Mutating an antibody Fv against the xilA carrier domain

The starting design is an antibody Fv that sits, mainly through its heavy-chain loops, on the carrier domain of the highly reducing polyketide synthase xilA from Penicillium rubens. All structures and binding effects here are computed predictions rather than measurements.

Starting design: VH: QVQLVQSGSEVKKPGASVKVSCKASGYTFIYYAISWVRQAPGQGLEWMGWIAQRNGNKKYGNNLQGRVTVTTDTSTATAYMEVRSLTSDDTAVYYCARIRKFFFESKLAVWGQGTLVTVSS VL: DVVMTQSPLSLPVTLGQPASISCRSSQSLLDSFGNDSLNWFQQRPGQSPRRLIYKASNRDSGVPDRFSGSGSGTTFTLKISRVEAEDVGIYYCMQFLQLTLTFGQGTKVEIK

Target: ETVTFVTDAIRTTVAGMLFIDPSVVKENHTVVDHGIDSLLAAEFRTWLNSSFGKNISMLKLMDARSSIGSIAQVIVEEA

This is the structural model for those sequences.
Amino acid sequence: ETVTFVTDAIRTTVAGMLFIDPSVVKENHTVVDHGIDSLLAAEFRTWLNSSFGKNISMLKLMDARSSIGSIAQVIVEEA
Amino acid sequence: QVQLVQSGSEVKKPGASVKVSCKASGYTFIYYAISWVRQAPGQGLEWMGWIAQRNGNKKYGNNLQGRVTVTTDTSTATAYMEVRSLTSDDTAVYYCARIRKFFFESKLAVWGQGTLVTVSS
Amino acid sequence: DVVMTQSPLSLPVTLGQPASISCRSSQSLLDSFGNDSLNWFQQRPGQSPRRLIYKASNRDSGVPDRFSGSGSGTTFTLKISRVEAEDVGIYYCMQFLQLTLTFGQGTKVEIK
């Protein structure tokens, strides 16, 4: 699994959760920046676990420094 | 339990408009979208469009000629679909169905009971 | 736009015998996770559609195991291993790959 593959999967999933075009989901922005609230973030966390087998904490997902790209990097590096 | 309950049947004259309601219950309305599908007598299912409750984003089917408007009222957990400039070809049962918020994984598992709209002179 | 084509459009069957319905799409329905963006629906006379199969091969809760879905990419099949009287109705495939939905024309299953 490459960082590019995981990043694109995350962008597509976030877009689906928000009913927006994937092209407007920026990898250098957080999920919160795109409009994911704490309830949607909990579902996103569940999807990350079921899709990649990784448990990313809610604190990390909601952190202002945790861009989509950085979350993808964590998933690939901890494989 | 999750339910979608639609407004009652309607009889309309050509040229009129019709607005069908779809009231949702048993779930958190704003995290989902509602899709509208119609079925003319003896015909197949035709997707009309969907509207996302949270942000108002919507998409329409290509064959609707701009005559359809979908809207939502989050305070009443109700979605609406309006067809303008009705012709006899618009006689159909109109269904609402729920799209899950998560990448359409459970697309159209929950349907309303249908609303018959008859257009006759 | 994705075009969905079902065959046959009319399928008279004998009770207890198998039935098979085909659905083809004008483009691949595989997503980036290897899941096919295709659902099957059953509509009994006078009723709303009921989802039977999601993501090509997964049976919905409460759907009898005589129903199965198979196929990938552009070609999909719904099978009923032993047709029962309650299976009469119209069956639709539906694609959902790109934020639009497209149904096949429907296949009417009748007992002959």

The prefixes H: and L: mark the binder's heavy and light chains, each numbered sequentially, and unprefixed residues are the target's. Phe19, in a target loop, lies against H:Ala33, H:Trp50, H:Ala52 and H:Ile99, while H:Asn55 and H:Asn57 hydrogen-bond to the backbone of Leu18 and Phe19, respectively. H:Tyr31 rests on Leu39 and Leu40 and hydrogen-bonds to Asp37, which also forms a salt bridge with H:Arg54. Along the target's helices, H:Lys101 meets Leu40 and pairs with Glu43, H:Phe102 covers Thr13 and Met17, and L:Phe33 touches Ala9 and Trp47.

Q: Is H:Asn55Lys/H:Phe102Ala predicted to let the binder engage the target more strongly?

A: No, less strongly. The variant cannot be placed reliably on the target, so its contacts are unknown. Losing the asparagine's bond to Leu18, the ring against Thr13 and Met17, or both could be responsible.

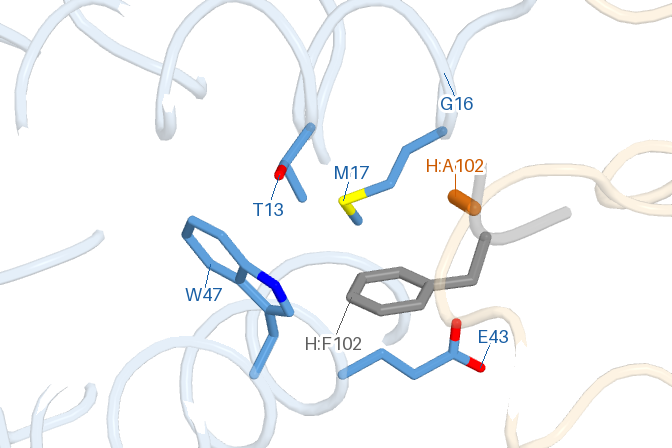
H:Phe102Ala is shown near Thr13 and Met17, with the old side chain gray, the new one orange and target residues blue. In every panel, a dashed line is a polar contact in that particular model; the text follows the consensus of the predictions, so the two can differ.

Q: If I introduce H:Ala52Ile, does predicted binding go down?

A: Yes, it drops sharply. This CDR-H2 alanine lies directly against Phe19. No dependable pose emerges with isoleucine, but a larger, branched side chain plausibly takes up room that the target's ring needs.

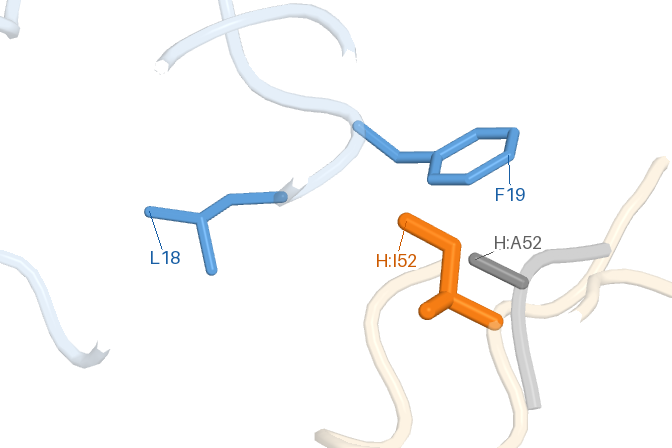
H:Ala52Ile is shown beside Leu18 and Phe19.

Q: If we introduce H:Ile99Glu, should we expect the binder to improve?

A: No, expect no meaningful change. Isoleucine at this CDR-H3 position packs against Phe19, whereas glutamate only grazes it. That a charged replacement is tolerated suggests the original contact contributes little.

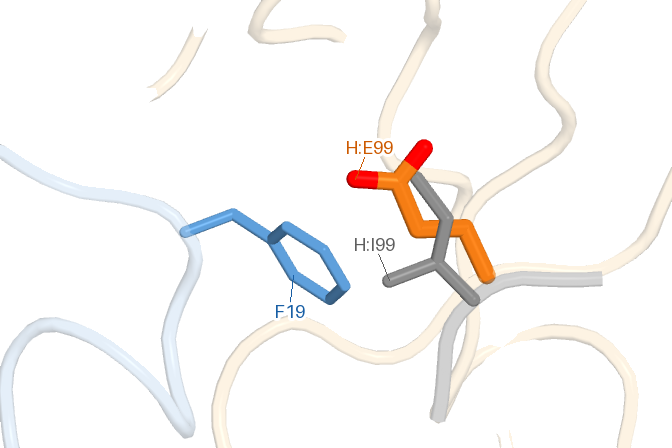
H:Ile99Glu is shown with Phe19.

Q: Weaker or stronger in prediction: the binder with H:Ile99Val/H:Arg100Thr?

A: Neither. Valine preserves the hydrophobic contact with Phe19, and threonine brushes that ring as lightly as arginine does. H:Phe103 also comes to rest on Phe19, without a net benefit.

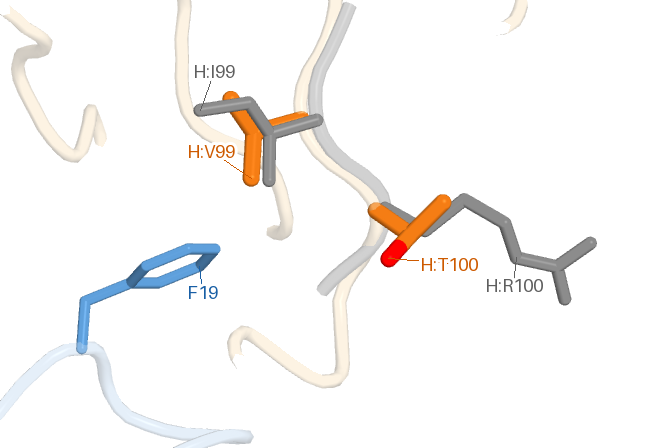
H:Ile99Val/H:Arg100Thr is shown with Phe19.

Q: Will H:Tyr31Lys/H:Asn57Ala let the modelled binder engage the target more strongly?

A: No, far less strongly. The mutations remove the tyrosine that meets Asp37, Leu39 and Leu40, along with the amide that bonds to the Phe19 backbone. Lysine could in principle pair with Asp37, but it offers the leucines no flat ring. The new pose is uncertain, and the loss cannot be assigned to either mutation alone.

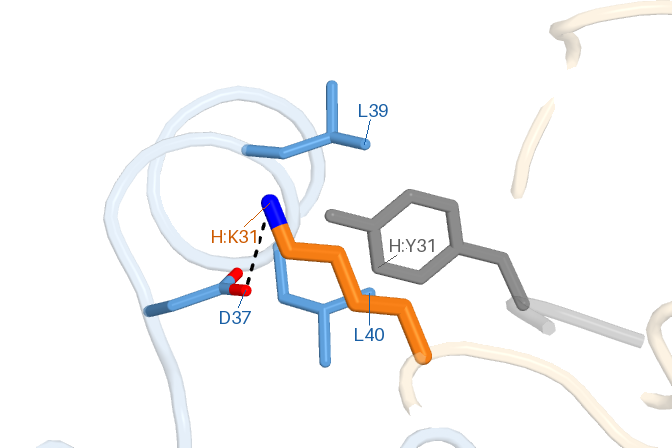
H:Tyr31Lys is shown with Asp37, Leu39 and Leu40.

Q: So if I introduce H:Tyr32Gln/H:Ala52Leu, does computed binding go down?

A: Yes, it drops. H:Tyr32 only skims Phe19, whereas H:Ala52 sits against it, and the variant has no trustworthy pose. Crowding by leucine would fit the earlier isoleucine result, although the glutamine may contribute too.

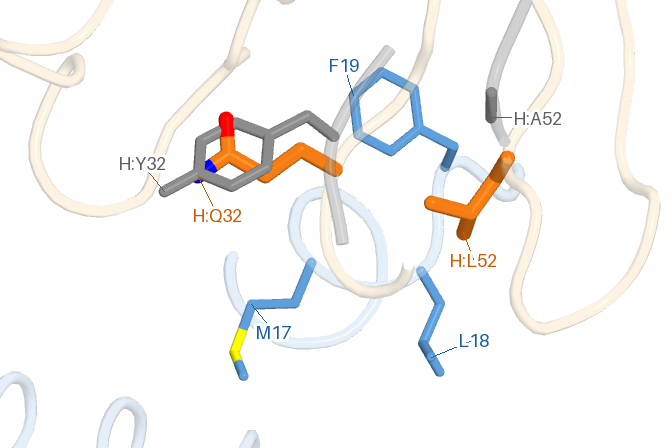
H:Tyr32Gln/H:Ala52Leu is shown near Met17, Leu18 and Phe19.

Q: Should we expect H:Arg100Ile/H:Phe103Val to improve the binder?

A: No, expect much the same result. H:Ile100 lacks the arginine's faint contact with Phe19, and H:Val103 rests on Trp47, whereas the phenylalanine grazes Thr12 and Met17. Neither original side chain is closely engaged, which may explain the tolerance.

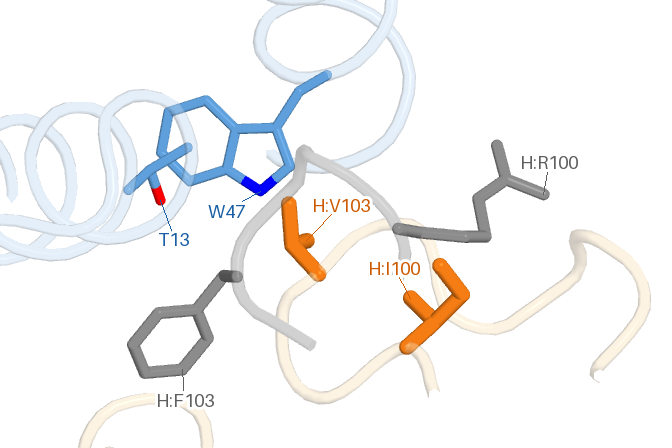
H:Arg100Ile/H:Phe103Val is shown near Thr13 and Trp47, with the old binder overlaid on the new pose.

Q: Is the binder with H:Ile99Leu predicted to be weaker or stronger?

A: Neither. Leucine, branching at a different carbon, hardly reaches Phe19, while H:Lys101 picks up a contact with Gly16. Close packing from H:99 again appears dispensable.

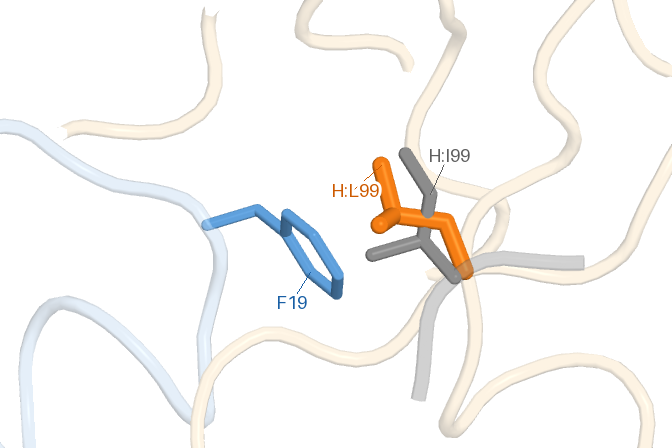
H:Ile99Leu is shown beside Phe19.

Q: Is H:Tyr31Asp/H:Ile99Val expected to let the binder engage more strongly?

A: No, less strongly. There is no reliable pose to inspect, but the valine is tolerated in an earlier variant, so suspicion falls on the aspartate. It removes the ring lying on Leu39 and Leu40 and could put a negative charge beside Asp37.

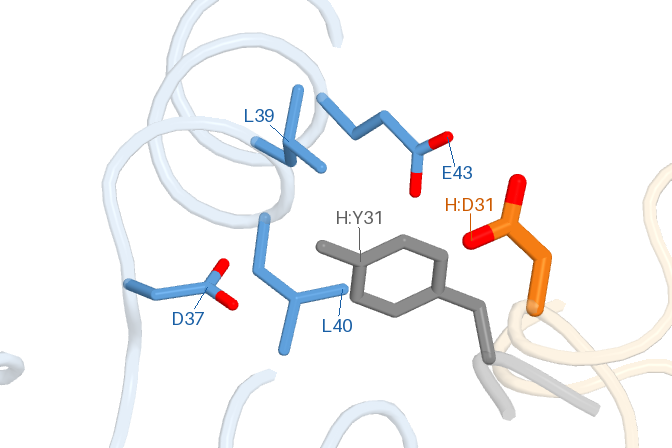
H:Tyr31Asp is shown with Asp37, Leu39, Leu40 and Glu43.

Q: If I introduce H:Phe103Ile, does modelled binding go down?

A: No, it holds steady. Isoleucine packs against Thr13, Glu43 and Trp47, replacing the phenylalanine's glancing contacts with Thr12 and Met17. The contacts do not explain why this closer fit brings no gain.

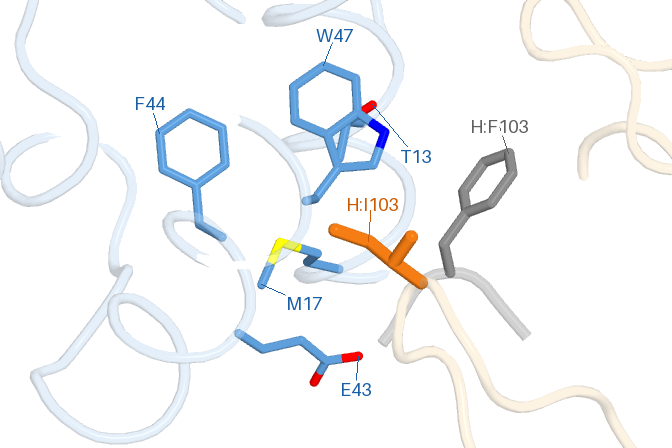
H:Phe103Ile is shown near Thr13, Glu43 and Trp47, with the old binder overlaid on the new pose.

Q: If we introduce H:Asn55Trp, should we expect an improvement?

A: No, expect a decline. Asparagine's compact amide bonds to the Leu18 backbone, and a bulky indole probably cannot reproduce that geometry, though the variant's placement is unresolved. The starting design is still the baseline.

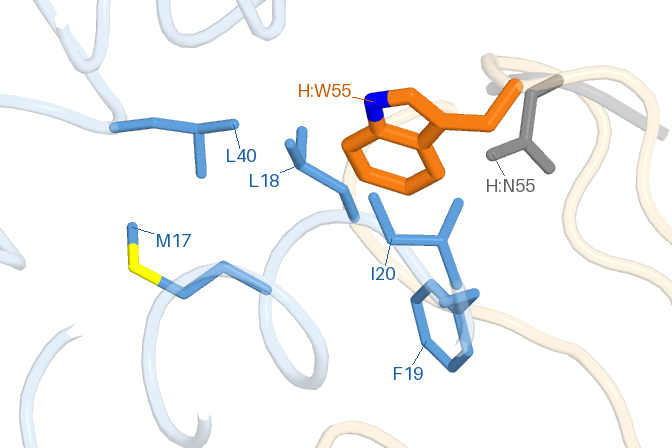
H:Asn55Trp is shown near Met17, Leu18, Phe19 and Ile20.

Q: Weaker or stronger, as computed: the binder with H:Ala109Asp/L:Leu99Tyr?

A: Stronger, and this variant becomes the baseline. In CDR-L3, leucine makes no lasting target contact, but tyrosine, longer and tipped with a hydroxyl, hydrogen-bonds to the Ile20 backbone. H:109 has no consistent contact before or after. The new bond is a plausible cause, although neither mutation is tested alone.

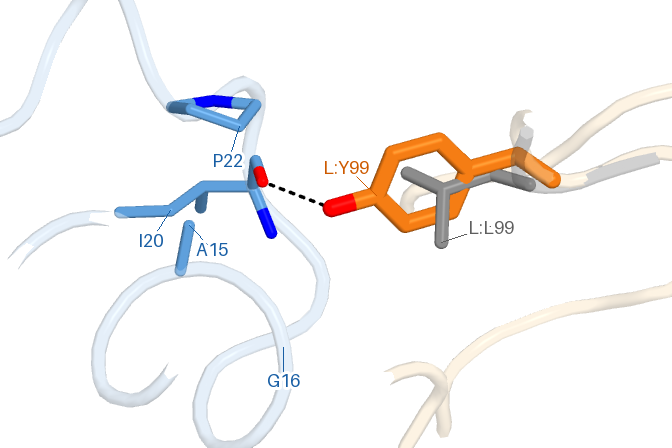
L:Leu99Tyr is shown with Ala15, Gly16, Ile20 and Pro22.

Q: Will H:Lys101Val/H:Phe102Tyr let the modelled binder engage more strongly?

A: No, less strongly, so neither mutation is kept. In the current baseline, CDR-H3 sits differently, with H:Lys101 on Met17 and H:Phe102 making no stable contact. Valine instead meets Gly16 and Phe19, tyrosine lies against Met17 and hydrogen-bonds to Glu43, and H:Phe103 also reaches Glu43. These added contacts leave the decline unexplained.

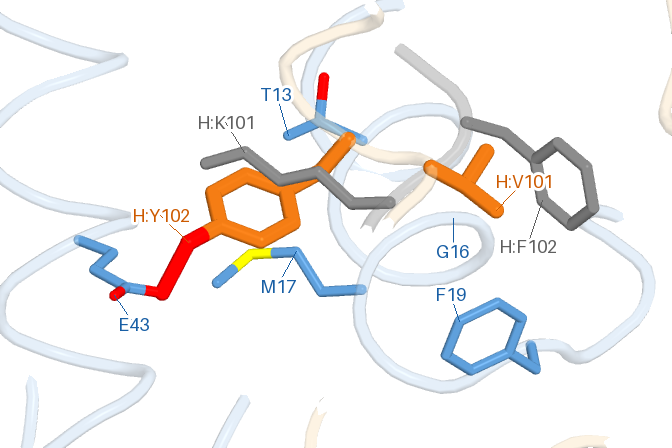
H:Lys101Val/H:Phe102Tyr is shown near Gly16, Met17, Phe19 and Glu43, with the old binder overlaid on the new pose.

Q: So if I introduce H:Lys101Phe, does predicted binding go down?

A: No, it goes up, and the mutation joins the baseline. Lysine's contact with Met17 gives way to phenylalanine against Phe19. Enclosing the target's ring with another aromatic group probably buries more nonpolar surface, apparently outweighing the loss of the bond between L:Tyr99 and Ile20.

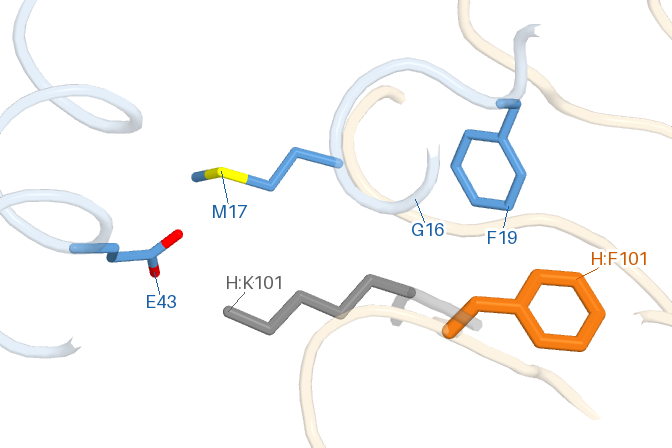
H:Lys101Phe is shown with Gly16, Met17, Phe19 and Glu43.

Q: If we introduce H:Ala33Lys/H:Phe102Leu, should we expect the binder to improve?

A: No, expect a steep decline, which leaves the baseline unchanged. There, H:Ala33 touches Phe19, and H:Phe102 now spans Thr13, Met17, Glu43 and Trp47. A long, charged lysine may crowd Phe19, and leucine may cover less of the helices. Without a credible pose or separate tests, the effects cannot be told apart.

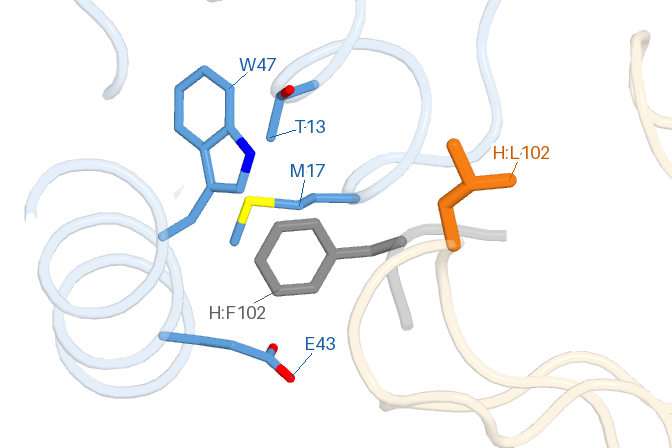
H:Phe102Leu is shown with Thr13, Met17, Glu43 and Trp47.

Q: Weaker or stronger in prediction: the binder with H:Thr28Leu/L:Ser32Ile?

A: Stronger, and both mutations are kept. H:Leu28 brushes Leu39, where threonine has no persistent contact, and L:Ile32 rests on Ala9, whereas serine only grazes Phe5. L:Tyr99 also settles against Gly16 and Pro22 and bonds to the Gly16 backbone. Extra hydrophobic contact at the rim may help, but neither mutation can be credited separately.

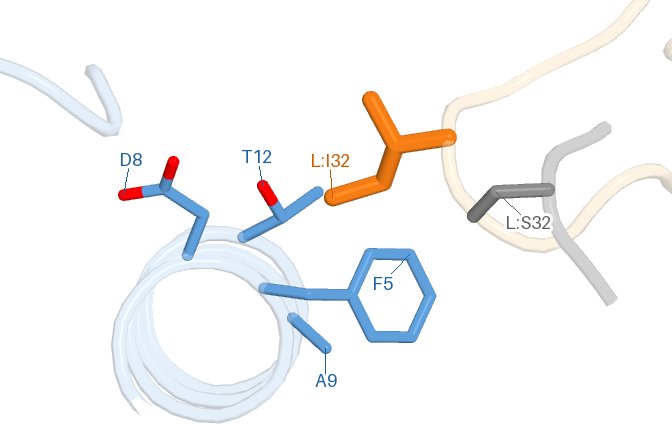
L:Ser32Ile is shown with Phe5, Asp8, Ala9 and Thr12.

The best design overall carries H:Thr28Leu/H:Lys101Phe/H:Ala109Asp/L:Ser32Ile/L:Leu99Tyr. It is predicted to be far better than the start, with moderate confidence in its modelled interface.

Final design: VH: QVQLVQSGSEVKKPGASVKVSCKASGYLFIYYAISWVRQAPGQGLEWMGWIAQRNGNKKYGNNLQGRVTVTTDTSTATAYMEVRSLTSDDTAVYYCARIRFFFFESKLDVWGQGTLVTVSS VL: DVVMTQSPLSLPVTLGQPASISCRSSQSLLDIFGNDSLNWFQQRPGQSPRRLIYKASNRDSGVPDRFSGSGSGTTFTLKISRVEAEDVGIYYCMQFLQYTLTFGQGTKVEIK

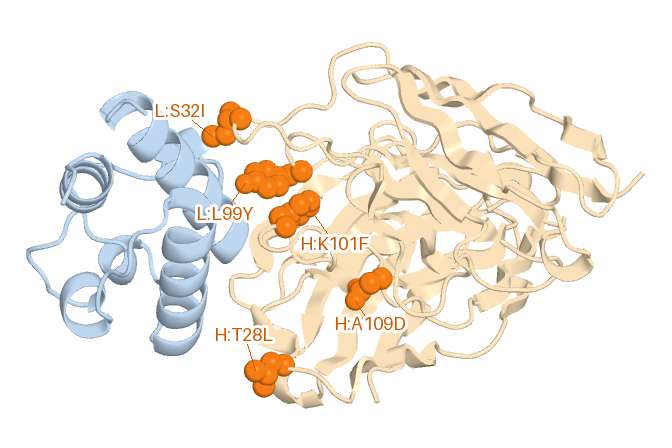
The whole final complex is shown with the target pale blue, the binder pale orange and the side chains that differ from the start as orange spheres.

Against this target, the predictions favor a nonpolar enclosure for Phe19, with aromatic rings at H:50 and H:101 and small alanines at H:33 and H:52. Around it, they favor hydrogen bonds to the target backbone from H:Asn55, H:Asn57 and L:Tyr99. Tyrosine at H:31 suits the mixed patch of Asp37, Leu39 and Leu40, while hydrophobic H:Phe102, L:Ile32 and L:Phe33 cover the helical surface around Ala9, Met17 and Trp47.

H:99, H:100 and H:103 tolerate the substitutions tried in the starting design, although in the final one H:Arg100 forms a salt bridge with Glu43 and H:Phe103 lies against that glutamate. The predictions most directly disfavor bulk at H:52 and tryptophan at H:55. On the less certain evidence of paired mutations, they also argue against a charge at H:31, lysine at H:33, and giving up H:Asn57 or H:Phe102.